# Mutating a minibinder against an HxlR-family regulator

A valine flanked by two lysines sits on a loop of the target, an HxlR-family transcriptional regulator from Bacteroidota. A 94-residue minibinder is modelled against this loop and the neighbouring helices. All structures and binding effects here are computed, so experiments might show something different.

Target: MQVVEIIMKEIKKRSGCPVSSSLDLFGDKWSLLIVRDLMYYKKCTYGDFLKSDEKIATNILAARLSTLEDAGIIVKLDHPESKVKFLYQLSEKGINLLPVLIEMYIWGEKYFMLSEHHIEFLKEIKKDKQAFIDKLTGKMKKAIVSK

Starting binder: GLEALMALSDEQLASYLEKGKELASEVPESASFEEKHDYVVEKSNYPSLEELEEIEEEIEELPEGEELSEETDVILDFIGQVHAGMVAPDPVKQ

Here is the predicted structure of the unmutated complex.
């Protein structure tokens, strides 16, 4: 397992810039929304992600889940009740995207109209951003289940 | 259609997925999703892309706020695994 993971990390890059490399991985419209759903909305199956408000197409969702898994951002686990369903979970690498998502929320507040629920969510973050990140990160890391 | 898939057990759906994966592996890894799917449909009783779209539309047309049956929820995941079995993985970019 570890050797395979190391080999997969040697995938070709466009440049040495970490912003560029990040965009190669999750610079599409869907990847960070999947991460959001895993973090905030207790979504963990393919069917759960399809029900998101943004209405991702089935083939696009499958491709993004595959890419995120290959990148080590999510893991695919057996479902306890079905041979057809799988559970998706954030890895530690994936959990470390939380600060990125938080900054996107903060930036978006300045320029977009937000629903009441998102406004309340952002008020909590703004009280103490680092405390919010640390609390949620710690909670998610405790919930990690190995294959 | 949707009713036909809902009549299948979890074991039968899993068997379909395994059969589809085996057939898809006979096609070059560089082939598109559509090429792999067409091949699997041609060689088996796998749902066509048109049938999958119709099933997706039937599920989407259910009233908003109505809970899906367990059978319908499993079918959504089945569709996802059909797509996953035929998508070439993207390179990891870091």
């Amino acid at each position: 397992m570890q050797v395979v993971e190391i080999i997969m990390k040697e995938i070709k890059k466009r440049s040495g810039c970490p912003v560029s490399s990040s965009l190669d991985l999750f610079g599409d419209k869907w990847s960070l929304l999947i991460v959001r759903d895993l973090m905030y909305y207790k979504k963990c199956t393919y069917g759960d992600f399809l029900k998101s408000d943004e209405k991702i197409a089935t083939n696009i969702l499958a491709a993004r889940l595959s890419t995120l898994e290959d990148a080590g951002i999510i893991v695919k686990l057996d479902h306890p009740e079905s041979k057809v369903k799988f559970l998706y979970q954030l890895s530690e690498k994936g959990i470390n995207l939380l600060p990125v998502l938080i900054e996107m929320y903060i930036w978006g507040e300045k320029y977009f109209m937000l629903s009441e629920h998102h406004i309340e969510f952002l008020k909590e973050i703004k009280k103490d951003k680092q405390a919010f990140i640390d609390k949620l990160t710690g909670k998610m890391k405790k919930a990690i289940v190995s294959k | 259609g949707l009713e036909a898939l809902m009549a299948l057990s979890d074991e039968q759906l899993a068997s379909y997925l395994e059969k589809g994966k085996e057939l898809a592996s006979e096609v070059p890894e560089s082939a598109s999703f559509e090429e792999k799917h067409d091949y699997v449909v041609e060689k088996s009783n796998y749902p066509s892309l048109e049938e999958l779209e119709e099933i997706e539309e039937e599920i989407e047309e259910l009233p908003e706020g109505e809970e899906l049956s367990e059978e319908t929820d499993v079918i959504l995941d089945f569709i996802g695994q059909v797509h996953a079995g035929m998508v070439a993985p993207d390179p990891v970019k870091q």

Residues belong to the binder unless marked as the target's. Each trial is compared with the parent, the best design up to that point.

## Trial 1: E56N + L68K

E56, on helix 4, hydrogen-bonds to target T58, while loop residue L68 grazes target K51. The variant is predicted to bind more strongly and becomes the parent. N56 trades the hydrogen bond for packing on target L50 and T58, and K68 has no steady partner. The pose shifts, bringing L76 against target K51, so a better overall fit may be responsible.

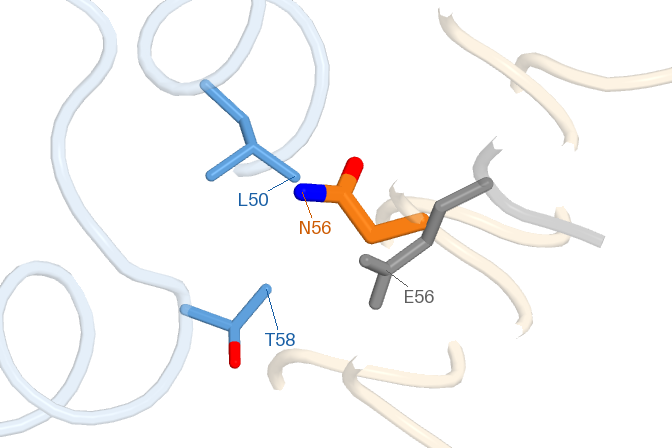
E56N with target L50 and T58, showing the old side chain in gray, the new one in orange and target residues in blue. These views use one predicted model apiece and draw its polar contacts as dashes; the text counts only contacts that most of the models share.

## Trial 2: L76V + V87F

L76, on helix 5, rests on target G47, L50 and K51, and loop residue V87 has no lasting contact. These mutations leave predicted affinity about unchanged, and the parent stays. V76 moves to target Y46 and F87 reaches target A63, perhaps offsetting the packing that N56 and I79 lose on target T58.

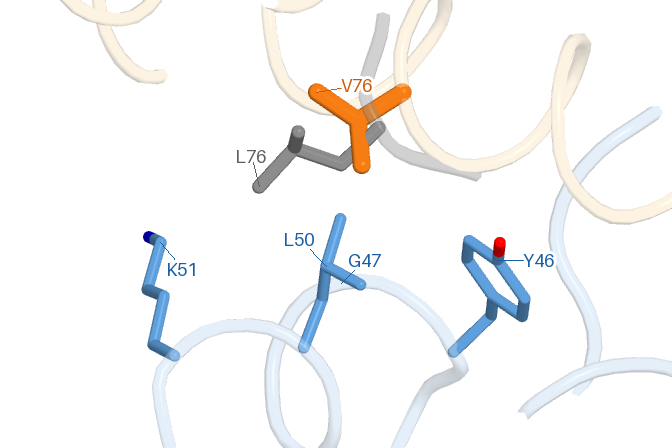
L76V with target Y46, G47, L50 and K51.

## Trial 3: L13H + H83Y

L13, on helix 2, brushes target V84. H83, on helix 5, hydrogen-bonds to target T58 and lies against target N59 and A62. With both mutations applied, modelled binding weakens sharply. No reliable pose emerges, so contacts offer no explanation, though a polar histidine could disturb helix 2's packing.

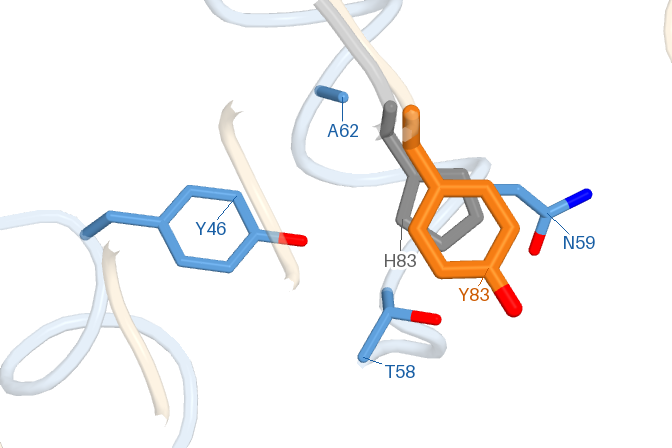
H83Y with target Y46, T58, N59 and A62.

## Trial 4: D10M + I79T

D10 hydrogen-bonds to target S82 and the backbone of target K83, and I79 leans on target T58. If both are mutated, the binder is predicted to bind far worse. Its placement becomes uncertain. Methionine cannot reproduce aspartate's hydrogen bonds, and threonine offers less nonpolar surface, so either could contribute.

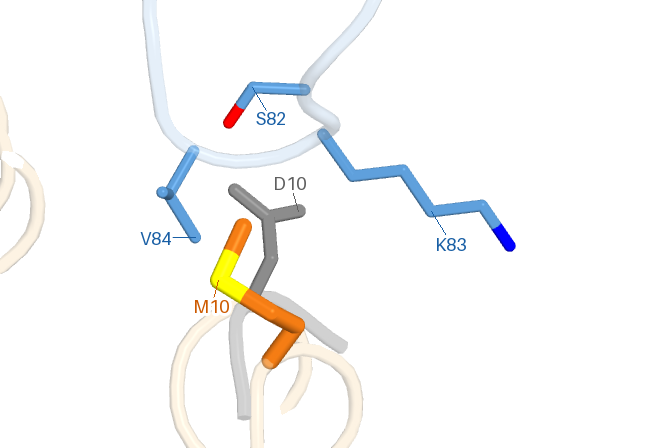
D10M with target S82, K83 and V84.

## Trial 5: L76F + Q81D + H83Y

L76 covers target G47, L50 and K51, Q81 packs against target F86, and H83 meets target T58, N59 and A62. This variant is expected to bind much less strongly. The model cannot place it with confidence. Larger rings and a new charge may together be more than this face of helix 5 accommodates.

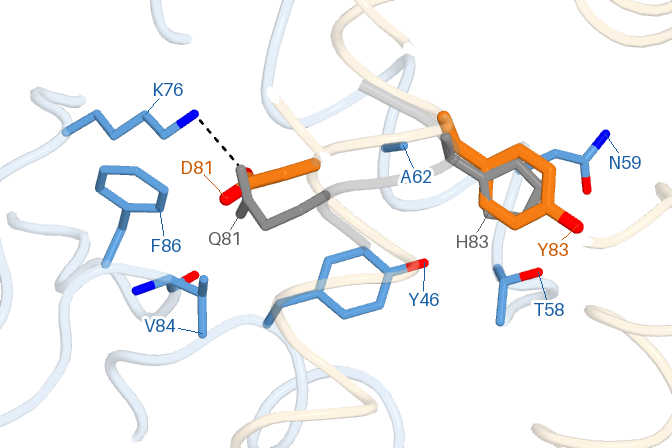
H83Y and Q81D with target Y46, T58, N59, A62, K76, V84 and F86.

## Trial 6: E11I + V74P

E11 forms a salt bridge with target K83, and V74 sits against target V84 and K85. The mutations lower predicted affinity steeply, leaving no dependable pose. Isoleucine cannot pair with lysine's charge, and proline, lacking a backbone NH, may distort helix 5.

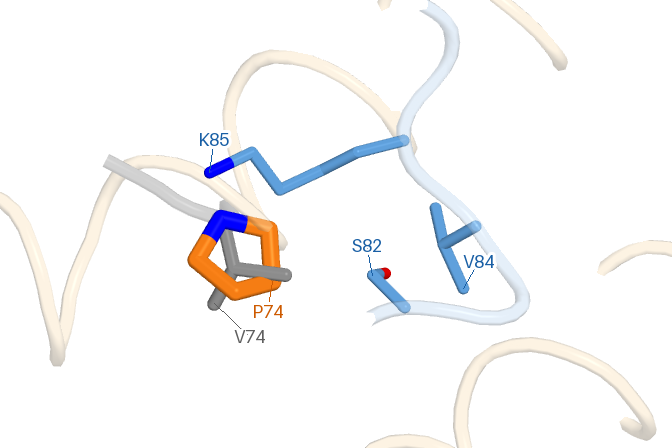
V74P with target S82, V84 and K85.

## Trial 7: A14L + H83L

A14 touches target K83, while H83 hydrogen-bonds to target T58 beside target N59 and A62. With these mutations, binding is expected to weaken. L14 still meets target K83, and L83 keeps only packing on target T58 and A62. D10 loses its backbone hydrogen bond to target K83 and L17 leaves target V84, suggesting that bulk at 14 displaces helix 2.

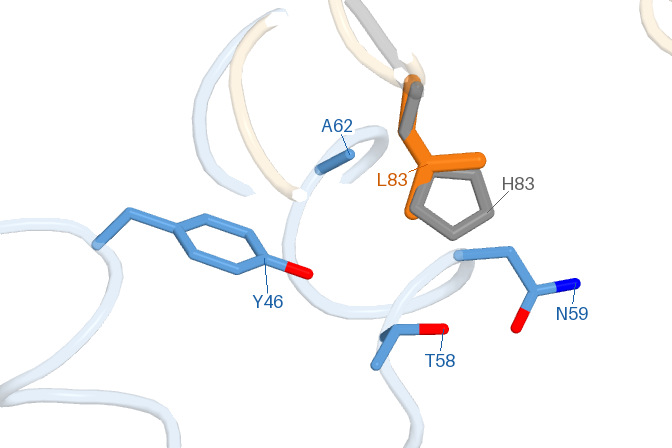
H83L with target Y46, T58, N59 and A62.

## Trial 8: N56E + D73E

N56 lies against target L50 and T58, and D73 forms salt bridges with target K51 and K85. The mutated binder is predicted to bind worse. E56 regains its hydrogen bond, and E73 keeps the bridges while nearing the like-charged target D48. The pose shifts, with V74 leaving target V84 and L76 leaving target K51, so restored polar contact may not repay the altered fit.

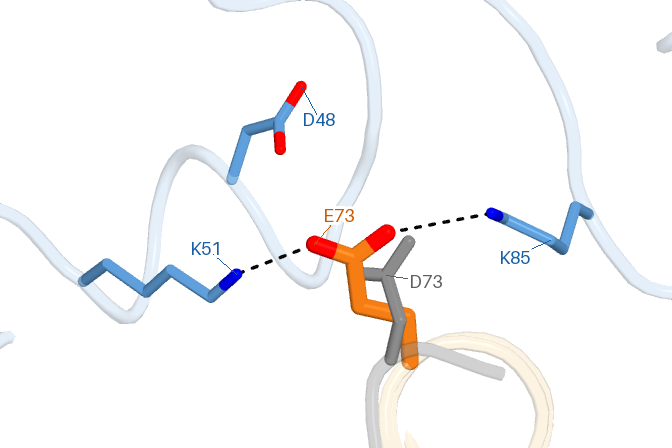
D73E with target D48, K51 and K85.

## Trial 9: E11I + D73I

E11 pairs with target K83, and D73 with target K51 and K85. The variant is predicted to bind far less strongly, and no trustworthy pose remains. Removing both acids plausibly leaves these lysines facing hydrocarbon with their charges uncompensated.

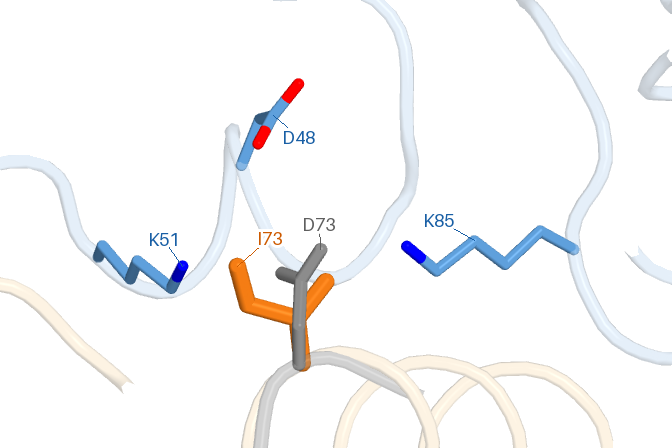
D73I laid onto the parent's pose, with target D48, K51 and K85.

## Trial 10: V74K + H83Y + P89W

V74 contacts target V84 and K85, H83 contacts target T58, N59 and A62, and loop residue P89 has no regular partner. Together the mutations reduce predicted affinity. K74 keeps valine's partners, Y83 packs on target T58 and N59 without the hydrogen bond, and W89 stays clear. A positive charge beside target K85 may be costly, as may the packing lost by N56, L76 and I79.

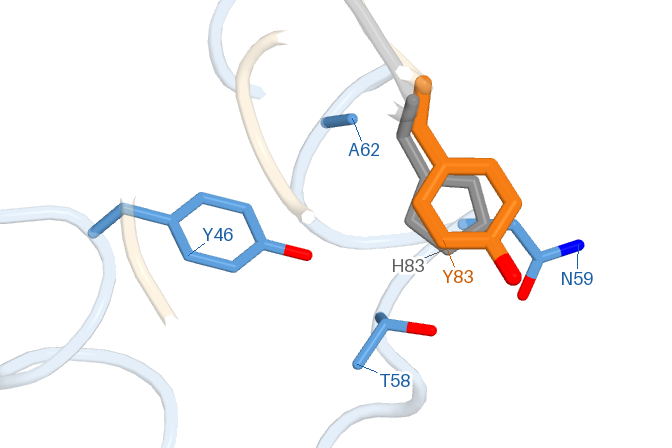
H83Y with target Y46, T58, N59 and A62.

## Trial 11: L13R + V74A

L13 skims target V84, while V74 packs on target V84 and K85. When both are replaced, modelled binding weakens greatly and the pose is unresolved. Adding a charge and trimming a side chain may spoil the nonpolar surroundings of the target's valine.

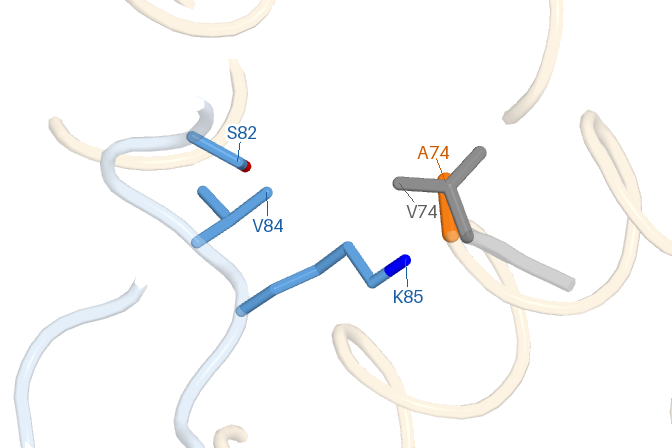
V74A with target S82, V84 and K85.

## Trial 12: D77G + H83Y

D77 hydrogen-bonds to the backbone of target Y46 and G47 and rests on target K85. H83 holds target T58, N59 and A62. With these mutations the binder is predicted to bind better, and it becomes the parent. G77 only grazes target V84 and K85, and Y83 packs on target T58 and N59.

The pose shifts: D73 exchanges its bridge to target K51 for a hydrogen bond to target T45, and Q81 bonds to the backbone of target V84. Removing the side chain at 77 may let helix 5 reseat. Tyrosine at 83 is evidently compatible with the site, though neither mutation is tested alone.

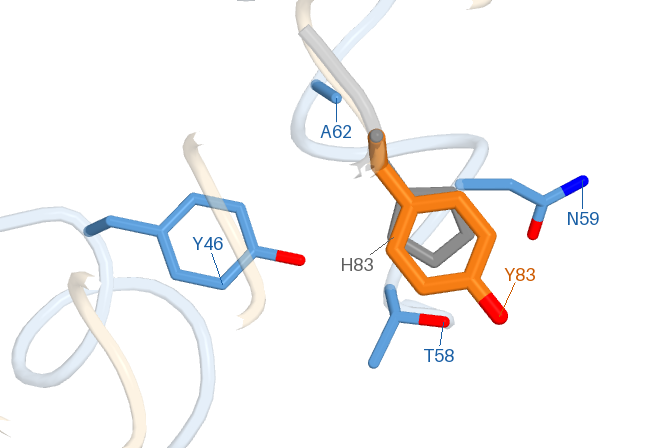
H83Y with target Y46, T58, N59 and A62.

## Trial 13: L17S + N56S

L17 packs against target V84, while N56 now only brushes target L50 and T58. This variant is expected to bind much less strongly. The pose moves, S17 loses steady contact and S56 just reaches target T58. Lost hydrophobic cover for target V84 seems the likelier cause.

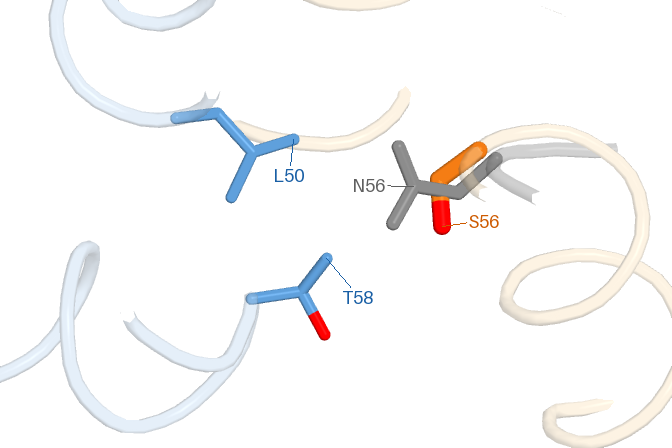
N56S with target L50 and T58.

## Trial 14: D10E + L76N

D10 hydrogen-bonds to target S82 and the backbone of target K83, and L76 lies on target G47 and L50. The mutations cut predicted affinity heavily. E10 keeps target S82 but misses the backbone, suggesting that side-chain length matters. N76 keeps leucine's partners, although an amide probably suits that nonpolar patch poorly.

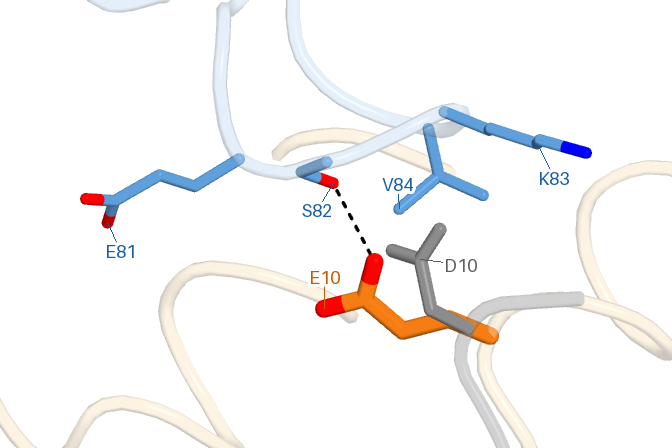
D10E with target E81, S82, K83 and V84.

## Trial 15: Y46F + K68D + M86A

All these positions lie in binder loops: the binder's Y46 has no steady contact, K68 grazes target K51, and M86 grazes target N59. With the mutations applied, binding is predicted to strengthen, and the variant becomes the parent. D68 forms a salt bridge with target K51, while F46 and A86 make no lasting contact. Replacing a like charge with an opposite one is the most plausible reason, though it is not isolated.

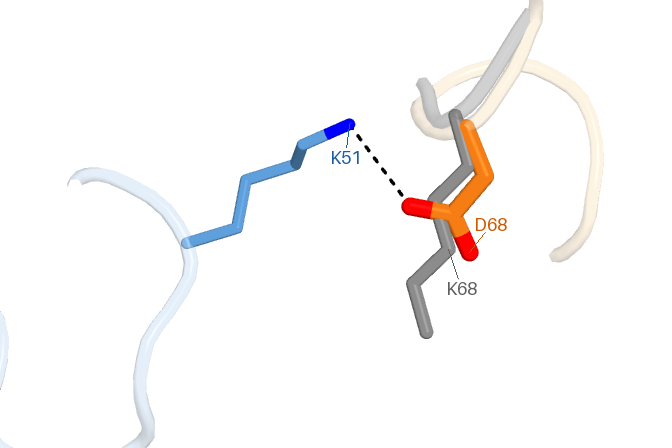
K68D with target K51.

## Trial 16: E11A + I79Y

E11 now lightly touches target K83, and I79 lightly touches target Y46 and T58. If both are mutated, the binder is expected to bind far worse. A11 loses contact, and Y79 packs on target T58 while E53 leaves it. The ring may crowd that spot, but these modest changes do not fully explain so large a drop.

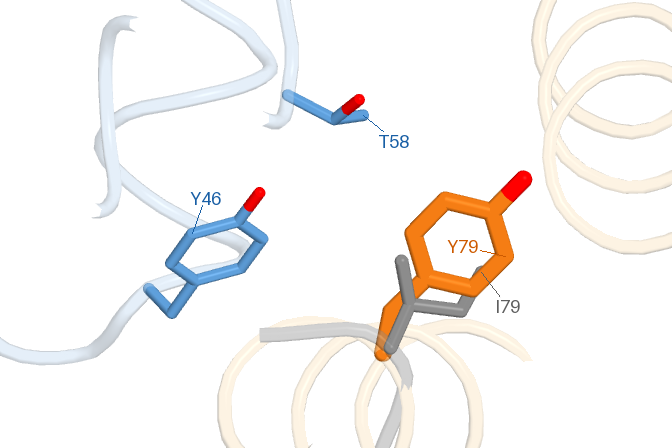
I79Y with target Y46 and T58.

## Trial 17: D10E + A14I + L76D

D10 grips target S82 and K83, A14 touches target K83, and L76 rests on target G47 and K51. The variant is predicted to bind far less strongly, with no credible pose. Larger residues at 10 and 14 may crowd the target's loop, while aspartate at 76 would put a charge where leucine packs.

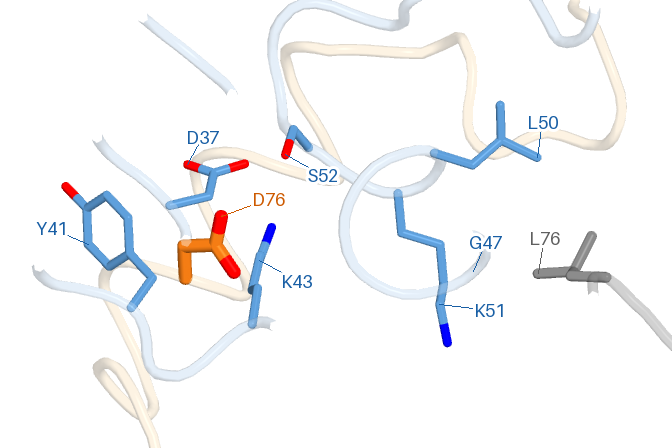
L76D laid onto the parent's pose, with target D37, Y41, K43, G47, L50, K51 and S52.

## The resulting design

The best design comes from trial 15 and differs from the start by Y46F + E56N + L68D + D77G + H83Y + M86A. It is predicted to bind far better than the starting binder, with a confidently modelled interface.

Final binder: GLEALMALSDEQLASYLEKGKELASEVPESASFEEKHDYVVEKSNFPSLEELEEINEEIEELPEGEEDSEETDVILGFIGQVYAGAVAPDPVKQ

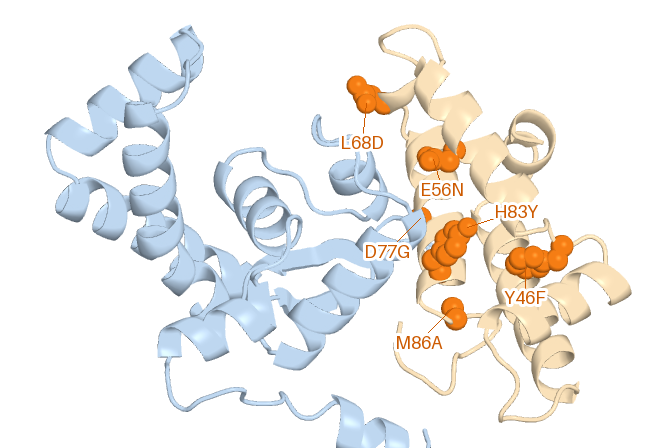
The whole final complex, with the target in pale blue, the binder in pale orange and side chains that differ from the start as orange spheres.

## What this target wants

Because mutations come in groups, these preferences are inferences. At the target's S82–K85 loop, the predictions favor a short acid at binder position 10, a small residue at 14, and nonpolar L17 and V74 around target V84. Q81 adds a backbone hydrogen bond there and packs on target F86.

They also favor acids facing the target's lysines, with D68 at target K51, and E70 and D73 at target K85. Along the target's helices, position 76 suits an aliphatic side chain, E53 hydrogen-bonds to target T58, and Y83, accompanied by G77, packs on target T58 and N59.

The predictions argue against polar or charged replacements at 13, 17 and 76, added bulk at 14, proline or lysine at 74, and replacing D10, E11, D73 or I79 in the ways tried here.